The binder covers a patch of helices, neighbouring loops and a short strand on a DUF2004 domain-containing protein from Janthinobacterium. The binder is a 120-residue nanobody whose three variable loops, CDR1 to CDR3, sit on a supporting framework. Every structure and binding outcome here is computed, and none is measured.

Target sequence: MEMAVTDSLRQQAYALAAAFVHTLDRRDPVALQRDWALSAAVAEEVIDMLDSYFAANQVLSLAPLAQAFVPGKGDRPAVDVYATDAGPLGLECLLLADGEPDEATLHLEMSGHDGALRLHYHYIGS

Starting nanobody: QLQLVESGGGLVQPGGSLRLSCEASGFTSSIILSGWYRQAPGKQRELVAYILSSGTIDYADSVKGRFTISRDNAKNTVYLQMNSLRPEDTAIYYCAKTVLLGYGLYEFYWGKGTPVTVSS

Predicted complex (target, then binder):
């Protein structure tokens, strides 16, 4: 069953993704496991991946709310929320370094319905 | 019982100010985000401002510089100070919280809303 992408659902997905990226910015493996259900191995791996893309003193963030869904370079928004044939929402989120676009993209899936979402971390890549 | 109760709305002239409050009760799960949403007649509910459990804050572009979100954890209360109000700010304002229920499940809770009318 496909999950339709409404404006309400897109904004809920954004709010959840923003909280997740803040946890990534802190490089906090305990919080990744406790709050976001990553295994210890995945939490360590994602931190290593972030360190391969970003210096420790760079601040990671999603695009600001005002800019997140506006089509940018290549007609893709910085936070791209889309329906998948399998049912969950897909999210592709540019990771900003000190407020500027970088090459790393965060890939998430979110399932559920309006008012109740489940985040699943997929990978970070370019 | 999980409850969010907004207050502070009303009728105000353009250029005026209002302070919205949201008192939370019954929340035993981990709150990761508190925010304010608004819904104007005939429009979808939109995110206006949020504050993460870490203290990180962001705003919709339309209210940046005019609205300030803050919180008082001792009172379980989140505020929205609204200055330089415009007719296009007219909406019902909803307090919202994102709660971690466990195992990657997150739930959004909404208050009943408090109406704000900006009109001469």

Numbering runs sequentially along each chain, with no antibody scheme, and residues are the binder's unless assigned to the target. Each round edits the parent sequence, the best design so far.

## Round 1: F108L

Is the F108L variant a stronger binder than the parent sequence? No, it is predicted to be weaker. In CDR3, F108 rests against target Q12, A15 and G115 and shares a backbone hydrogen bond with that glycine. Leucine keeps only target Q12, which suggests that it is too small to hold the loop in place. The edit is dropped.

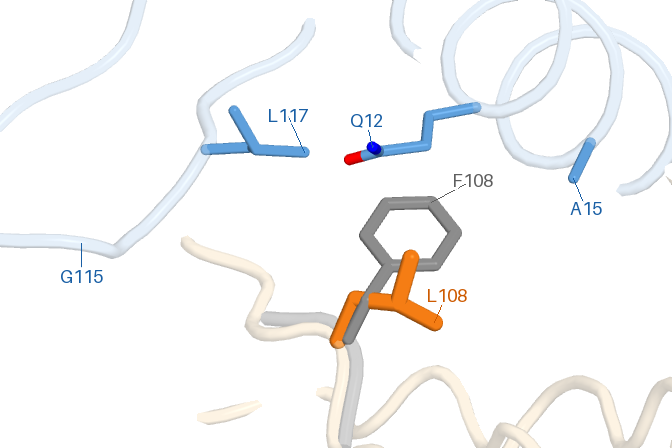
F108L, with the old side chain gray, the new one orange, and target Q12, A15, G115 and L117 blue. These views use one predicted model apiece and draw its polar contacts as dashes; the description keeps to bonds found in a majority of the models.

## Round 2: L33F

Tighter or looser binding after L33F? Neither, really, in the prediction. Both side chains at this CDR1 position lie against target A15 on a helix. The larger ring finds no additional partner, and L33 stays.

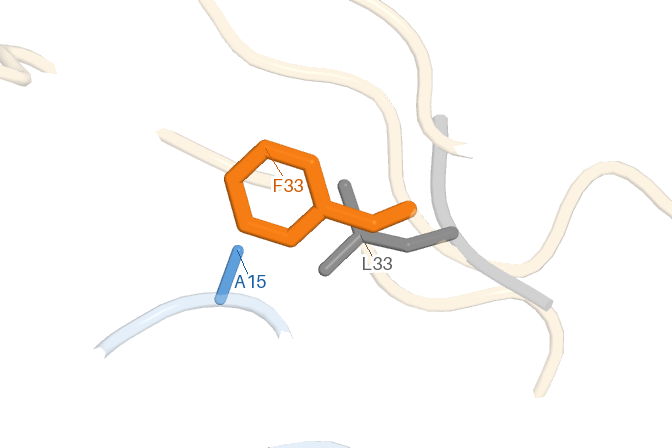
L33F beside target A15.

## Round 3: G104D and Y106L

How would you describe the impact of G104D with Y106L on binding? Strongly negative, as modelled. In the parent's CDR3, Y106 contacts target L16 and W36 and hydrogen-bonds to the backbone of target D35 and L117, while G104 skims the target strand. The variant has no reliable placement and is discarded. Losing the ring or crowding the glycine's position could be responsible, but the pair does not separate them.

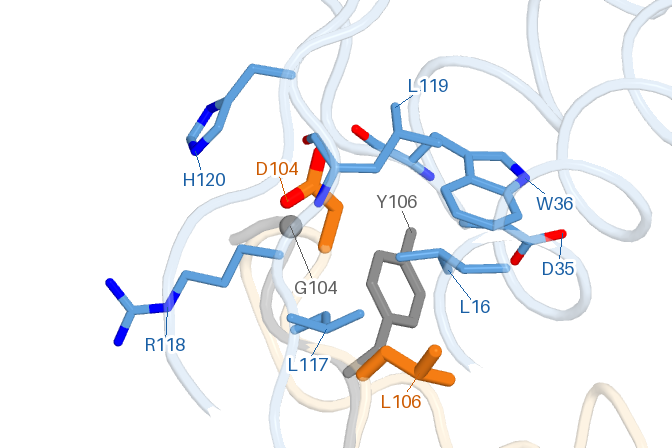
G104D and Y106L near target L16, D35, W36 and L117 to H120.

## Round 4: F108R

Does F108R weaken binding? Yes, the predicted loss is large. Arginine brings a flexible, charged side chain to the spot where phenylalanine lies against target Q12, A15 and G115. Burying that charge is probably costly, although the complex is too uncertain to describe new contacts. F108 remains.

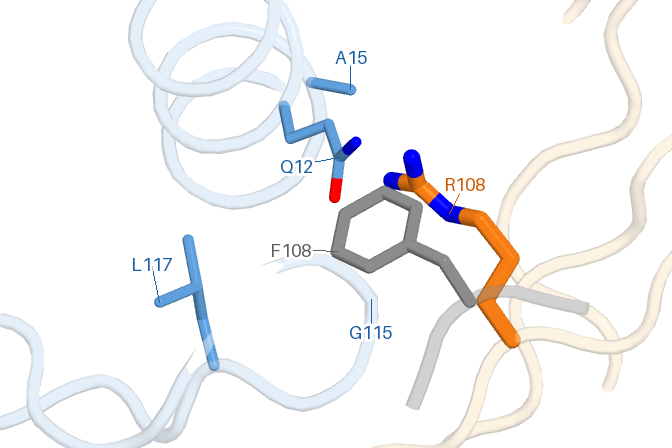
F108R among target Q12, A15, G115 and L117.

## Round 5: D58K

What would you expect D58K to do to binding strength, if anything? Probably weaken it, according to the prediction. D58 in CDR2 only grazes target Y14, P64 and L65, and the lysine variant cannot be placed with confidence. Charge reversal may matter, but such light contacts do not explain the loss. The parent sequence keeps D58.

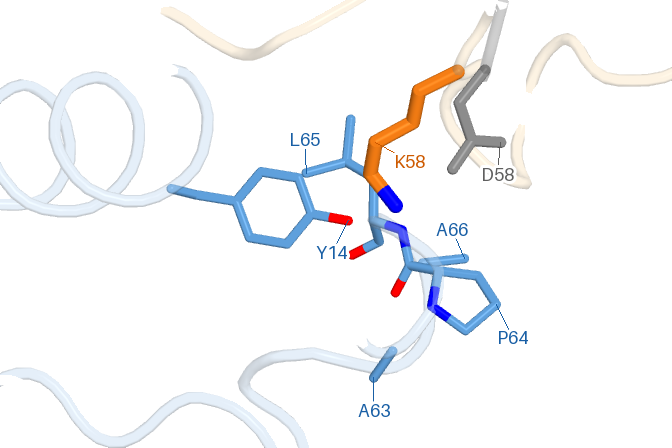
D58K laid onto the parent's pose, near target Y14, P64, L65 and A66.

## Round 6: E107L

Is the E107L variant a stronger binder than the parent sequence? Yes, it is computed to be stronger. Both residues at this CDR3 position touch target A116, whose small nonpolar side chain plausibly suits leucine better than glutamate. Elsewhere, F108 reaches target L117, W110 meets target Q12, and Q44 gains a hydrogen bond to the backbone of target D7. E107L is carried forward.

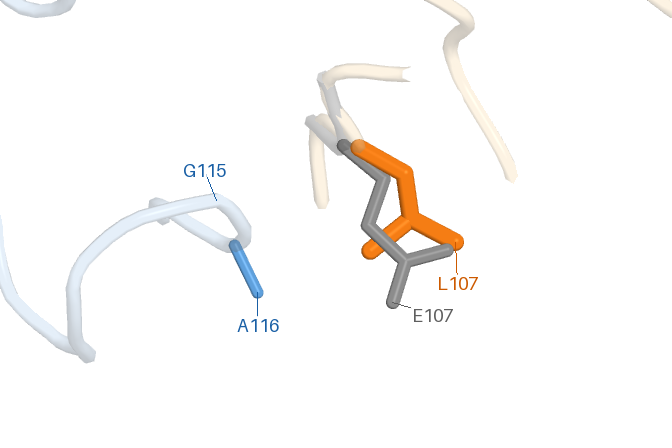
E107L beside target G115 and A116.

## Round 7: S54D and L100S

Tighter or looser binding after S54D and L100S? Tighter, by prediction. In CDR2, aspartate preserves serine's contact and hydrogen bond with target H22. In CDR3, serine withdraws most of leucine's contact with target D35, perhaps relieving an awkward pairing of a greasy side chain with an acid. G104 gains a backbone hydrogen bond to target L119, while L105 leaves target R118. Both edits are kept, though neither can be credited alone.

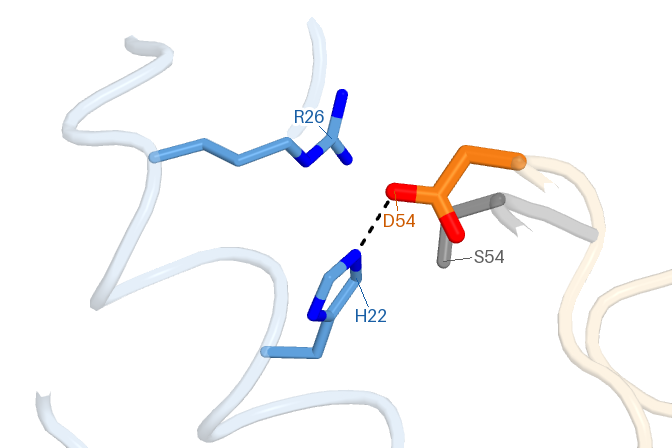
S54D beside target H22 and R26.

## Round 8: D54T

What impact does D54T have on binding? A negligible one, most likely, as modelled. Threonine retains the hydrogen bond to target H22 and also touches target R26, while F108 loses contact with target L117. A negative charge therefore seems unnecessary at position 54. D54 stays in the parent sequence.

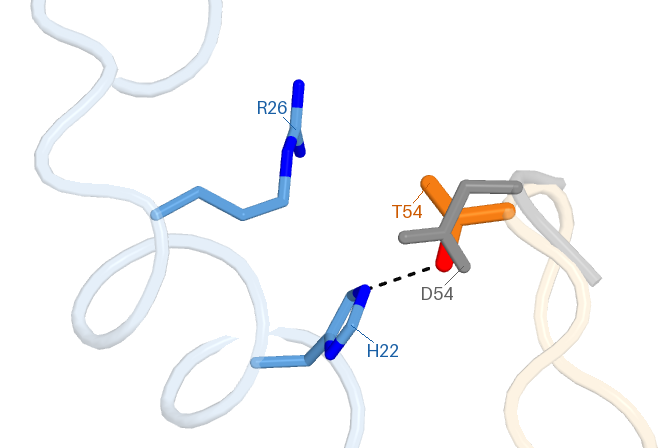
D54T with target H22 and R26.

## Round 9: Y50A and Y103D

Do Y50A and Y103D together weaken binding? Yes, they are predicted to. Alanine gives up the contact between CDR2's Y50 and target Y14. In CDR3, D103 keeps a backbone hydrogen bond to target R118 and adds a salt bridge to it. However, D54 parts from target H22, and L47 loses its hydrogen bond to target Q11. The missing Y50 ring may loosen the fit along the helix, but either edit could contribute. Both are dropped.

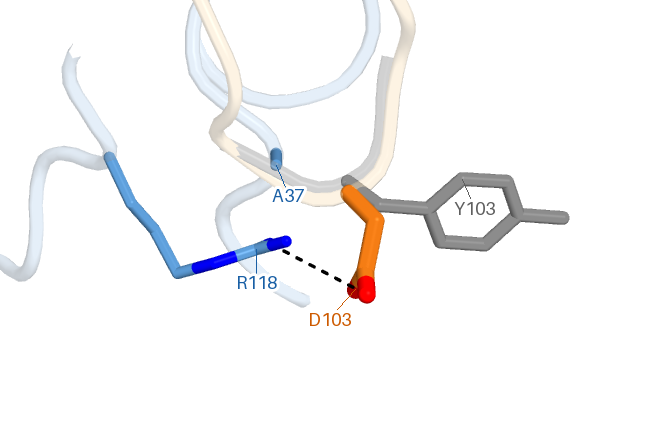
Y103D near target A37 and R118.

## Round 10: I32Y

What, if anything, would you expect I32Y to do to binding strength? The expectation is a large drop. I32 in CDR1 sits against target D35 and W36, and tyrosine keeps only the aspartate. Although L105 gains contacts with the target strand, Y106 and F108 lose some there, and L47's hydrogen bond to target Q11 disappears. The bulky ring seems to shift the wider interface, and I32 is retained.

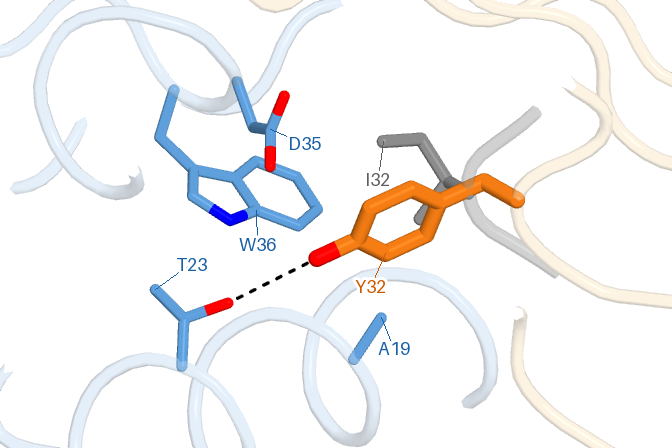
I32Y among target A19, T23, D35 and W36.

## Round 11: Y59T

Does the Y59T variant bind more strongly than the parent sequence? No, the two are predicted to be about equivalent. Y59 in CDR2 merely brushes target L65 and A66, and threonine makes no lasting contact. The ring appears to contribute little at this edge of the interface. The parent sequence is unchanged.

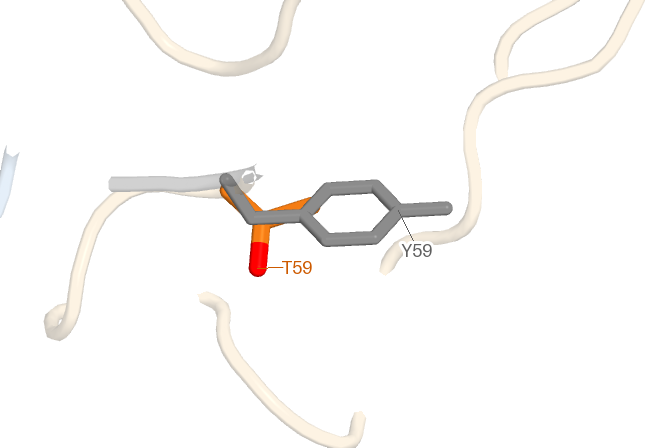
Y59T, with no target residue close enough to draw.

## Round 12: T98E

Tighter or looser binding after T98E? Much looser, the prediction says. T98 in CDR3 lies just within reach of target L16, and the variant settles into no dependable binding position. A longer, charged side chain may be hard to fit beside that leucine, though the faint original contact cannot establish this. T98 stays.

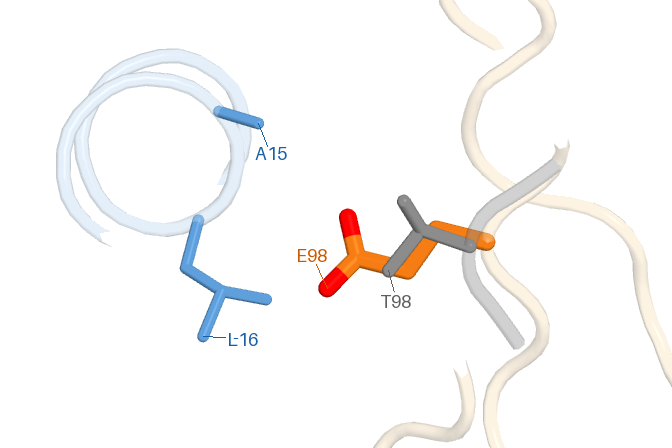
T98E laid onto the parent's pose, beside target A15 and L16.

## Round 13: F108E

How would you describe the effect of F108E on binding? Strongly negative, as computed. F108 now contacts target Q12, L16, G115 and L117. Glutamate touches and hydrogen-bonds to target Q12 but loses the rest, including the backbone bond to target G115. With leucine and arginine also faring worse, the site appears to favor a large, uncharged ring. The edit is discarded.

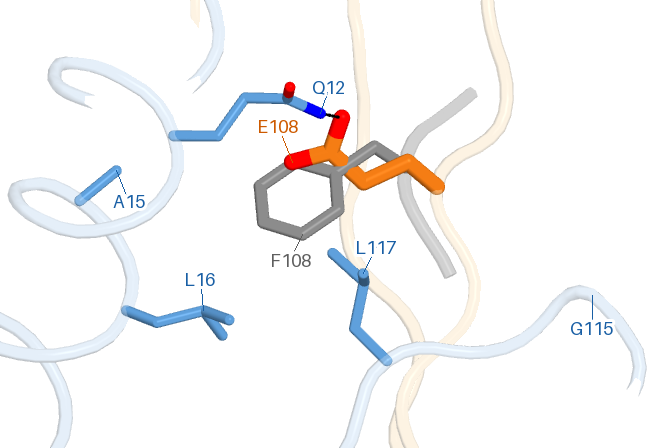
F108E among target Q12, A15, L16, G115 and L117.

## Round 14: S100N

Does S100N weaken binding? No, predicted binding looks unaffected. Serine hardly reaches target D35, whereas asparagine hydrogen-bonds to the backbone of target R34 and D35. These bonds may do little more than replace bonds to water. The parent sequence keeps S100.

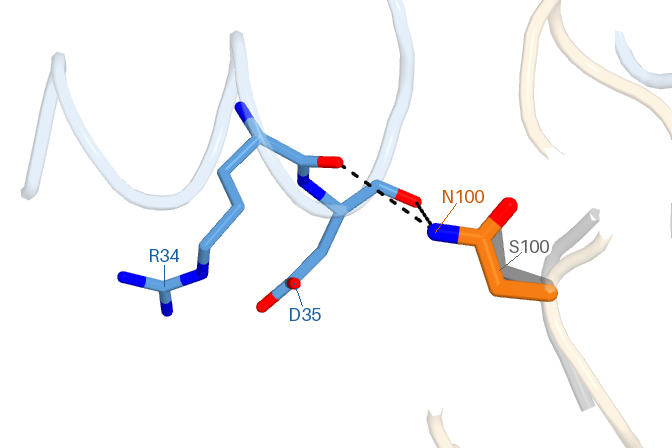
S100N beside target R34 and D35.

## Round 15: Y106F

What would you expect Y106F to do to the strength of binding? Probably strengthen it, going by the prediction. Removing the hydroxyl costs the hydrogen bond to target D35, and contact with target L119 also goes. The ring still lies against target L16 and W36, and the backbone bond to target L117 survives.

Nearby, S100 and G104 gain hydrogen bonds to target D35, and Y103 gains a backbone bond to target R34. Without the hydroxyl, CDR3 may settle more closely against this helix. Y106F joins the parent sequence.

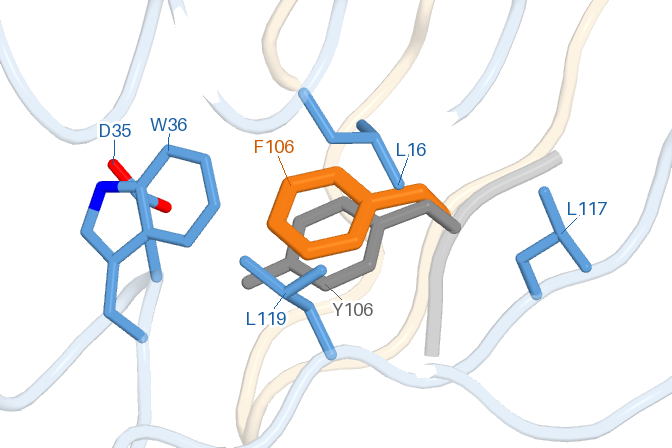
Y106F among target L16, D35, W36, L117 and L119.

## Round 16: F106V

Is the F106V variant a stronger binder than the parent sequence? No, it is modelled as weaker. Valine touches target D35 and W36 but loses target L16 and the backbone bond to target L117. Y103 and F108 also lose their bonds to target R118 and G115, despite new contacts elsewhere. The ring's reach probably helps align CDR3 with the strand, and F106 stays.

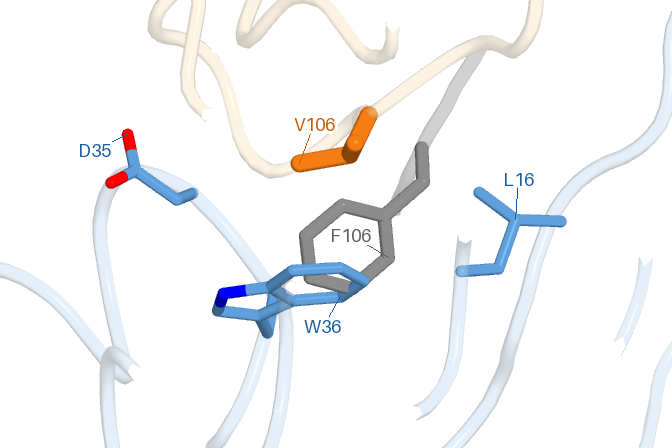
F106V, with the parent laid onto the new pose, near target L16, D35 and W36.

## Round 17: I32L

Tighter or looser binding after I32L? Neither, really, as predicted. Leucine preserves the contact with target W36 and adds target A19. Set beside the tyrosine result, this suggests room for a different shape at a similar size. I32 is kept.

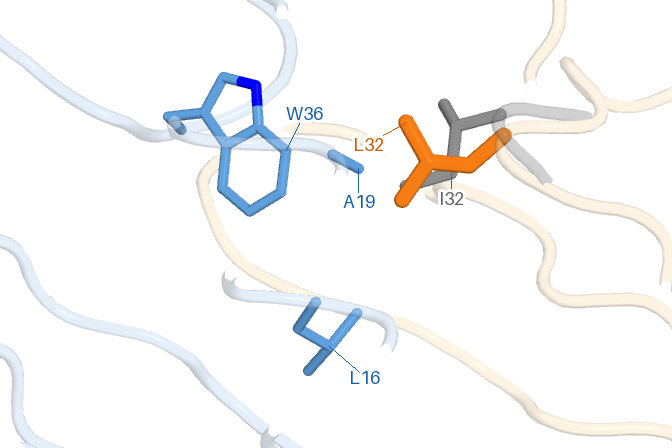
I32L near target L16, A19 and W36.

## The resulting design

The best design carries S54D, L100S, Y106F and E107L. It is predicted to bind far better than the starting nanobody, with a confidently modelled interface.

Final nanobody: QLQLVESGGGLVQPGGSLRLSCEASGFTSSIILSGWYRQAPGKQRELVAYILSDGTIDYADSVKGRFTISRDNAKNTVYLQMNSLRPEDTAIYYCAKTVSLGYGLFLFYWGKGTPVTVSS

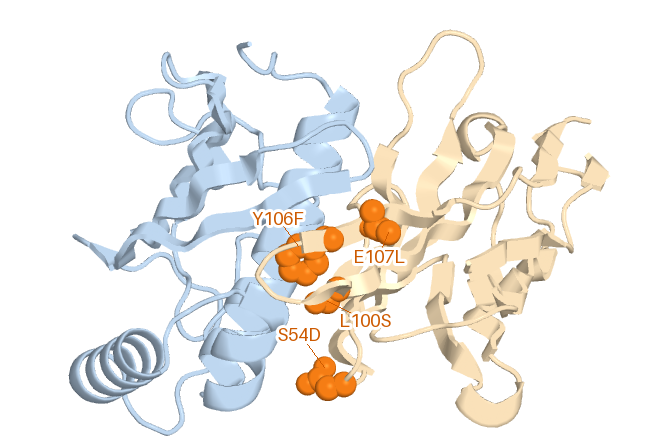
The whole complex, with the target pale blue, the binder pale orange, and side chains that differ from the start as orange spheres.

## What the target asks of a binder

The predictions favor a CDR3 that pairs its backbone with target G115, L117 and L119 while presenting nonpolar side chains. Phenylalanine does best among the residues tried at 106, against target L16 and W36, and at 108, against target Q12, A15 and L16. Leucine is preferred to glutamate at 107, over target A116.

Around that core, they favor a medium-sized aliphatic residue at 32 beside target W36, a small hydrogen-bonding residue at 54 for target H22, and a small polar one at 100 near target D35. Keeping Y50 against target Y14 and glycine at 104 looks prudent, although each is changed only as part of a pair.

The predictions disfavor smaller side chains at 106 or 108, either charge at 108, tyrosine at 32, glutamate at 98 and lysine at 58. An added hydrogen bond or salt bridge does not by itself ensure better predicted binding.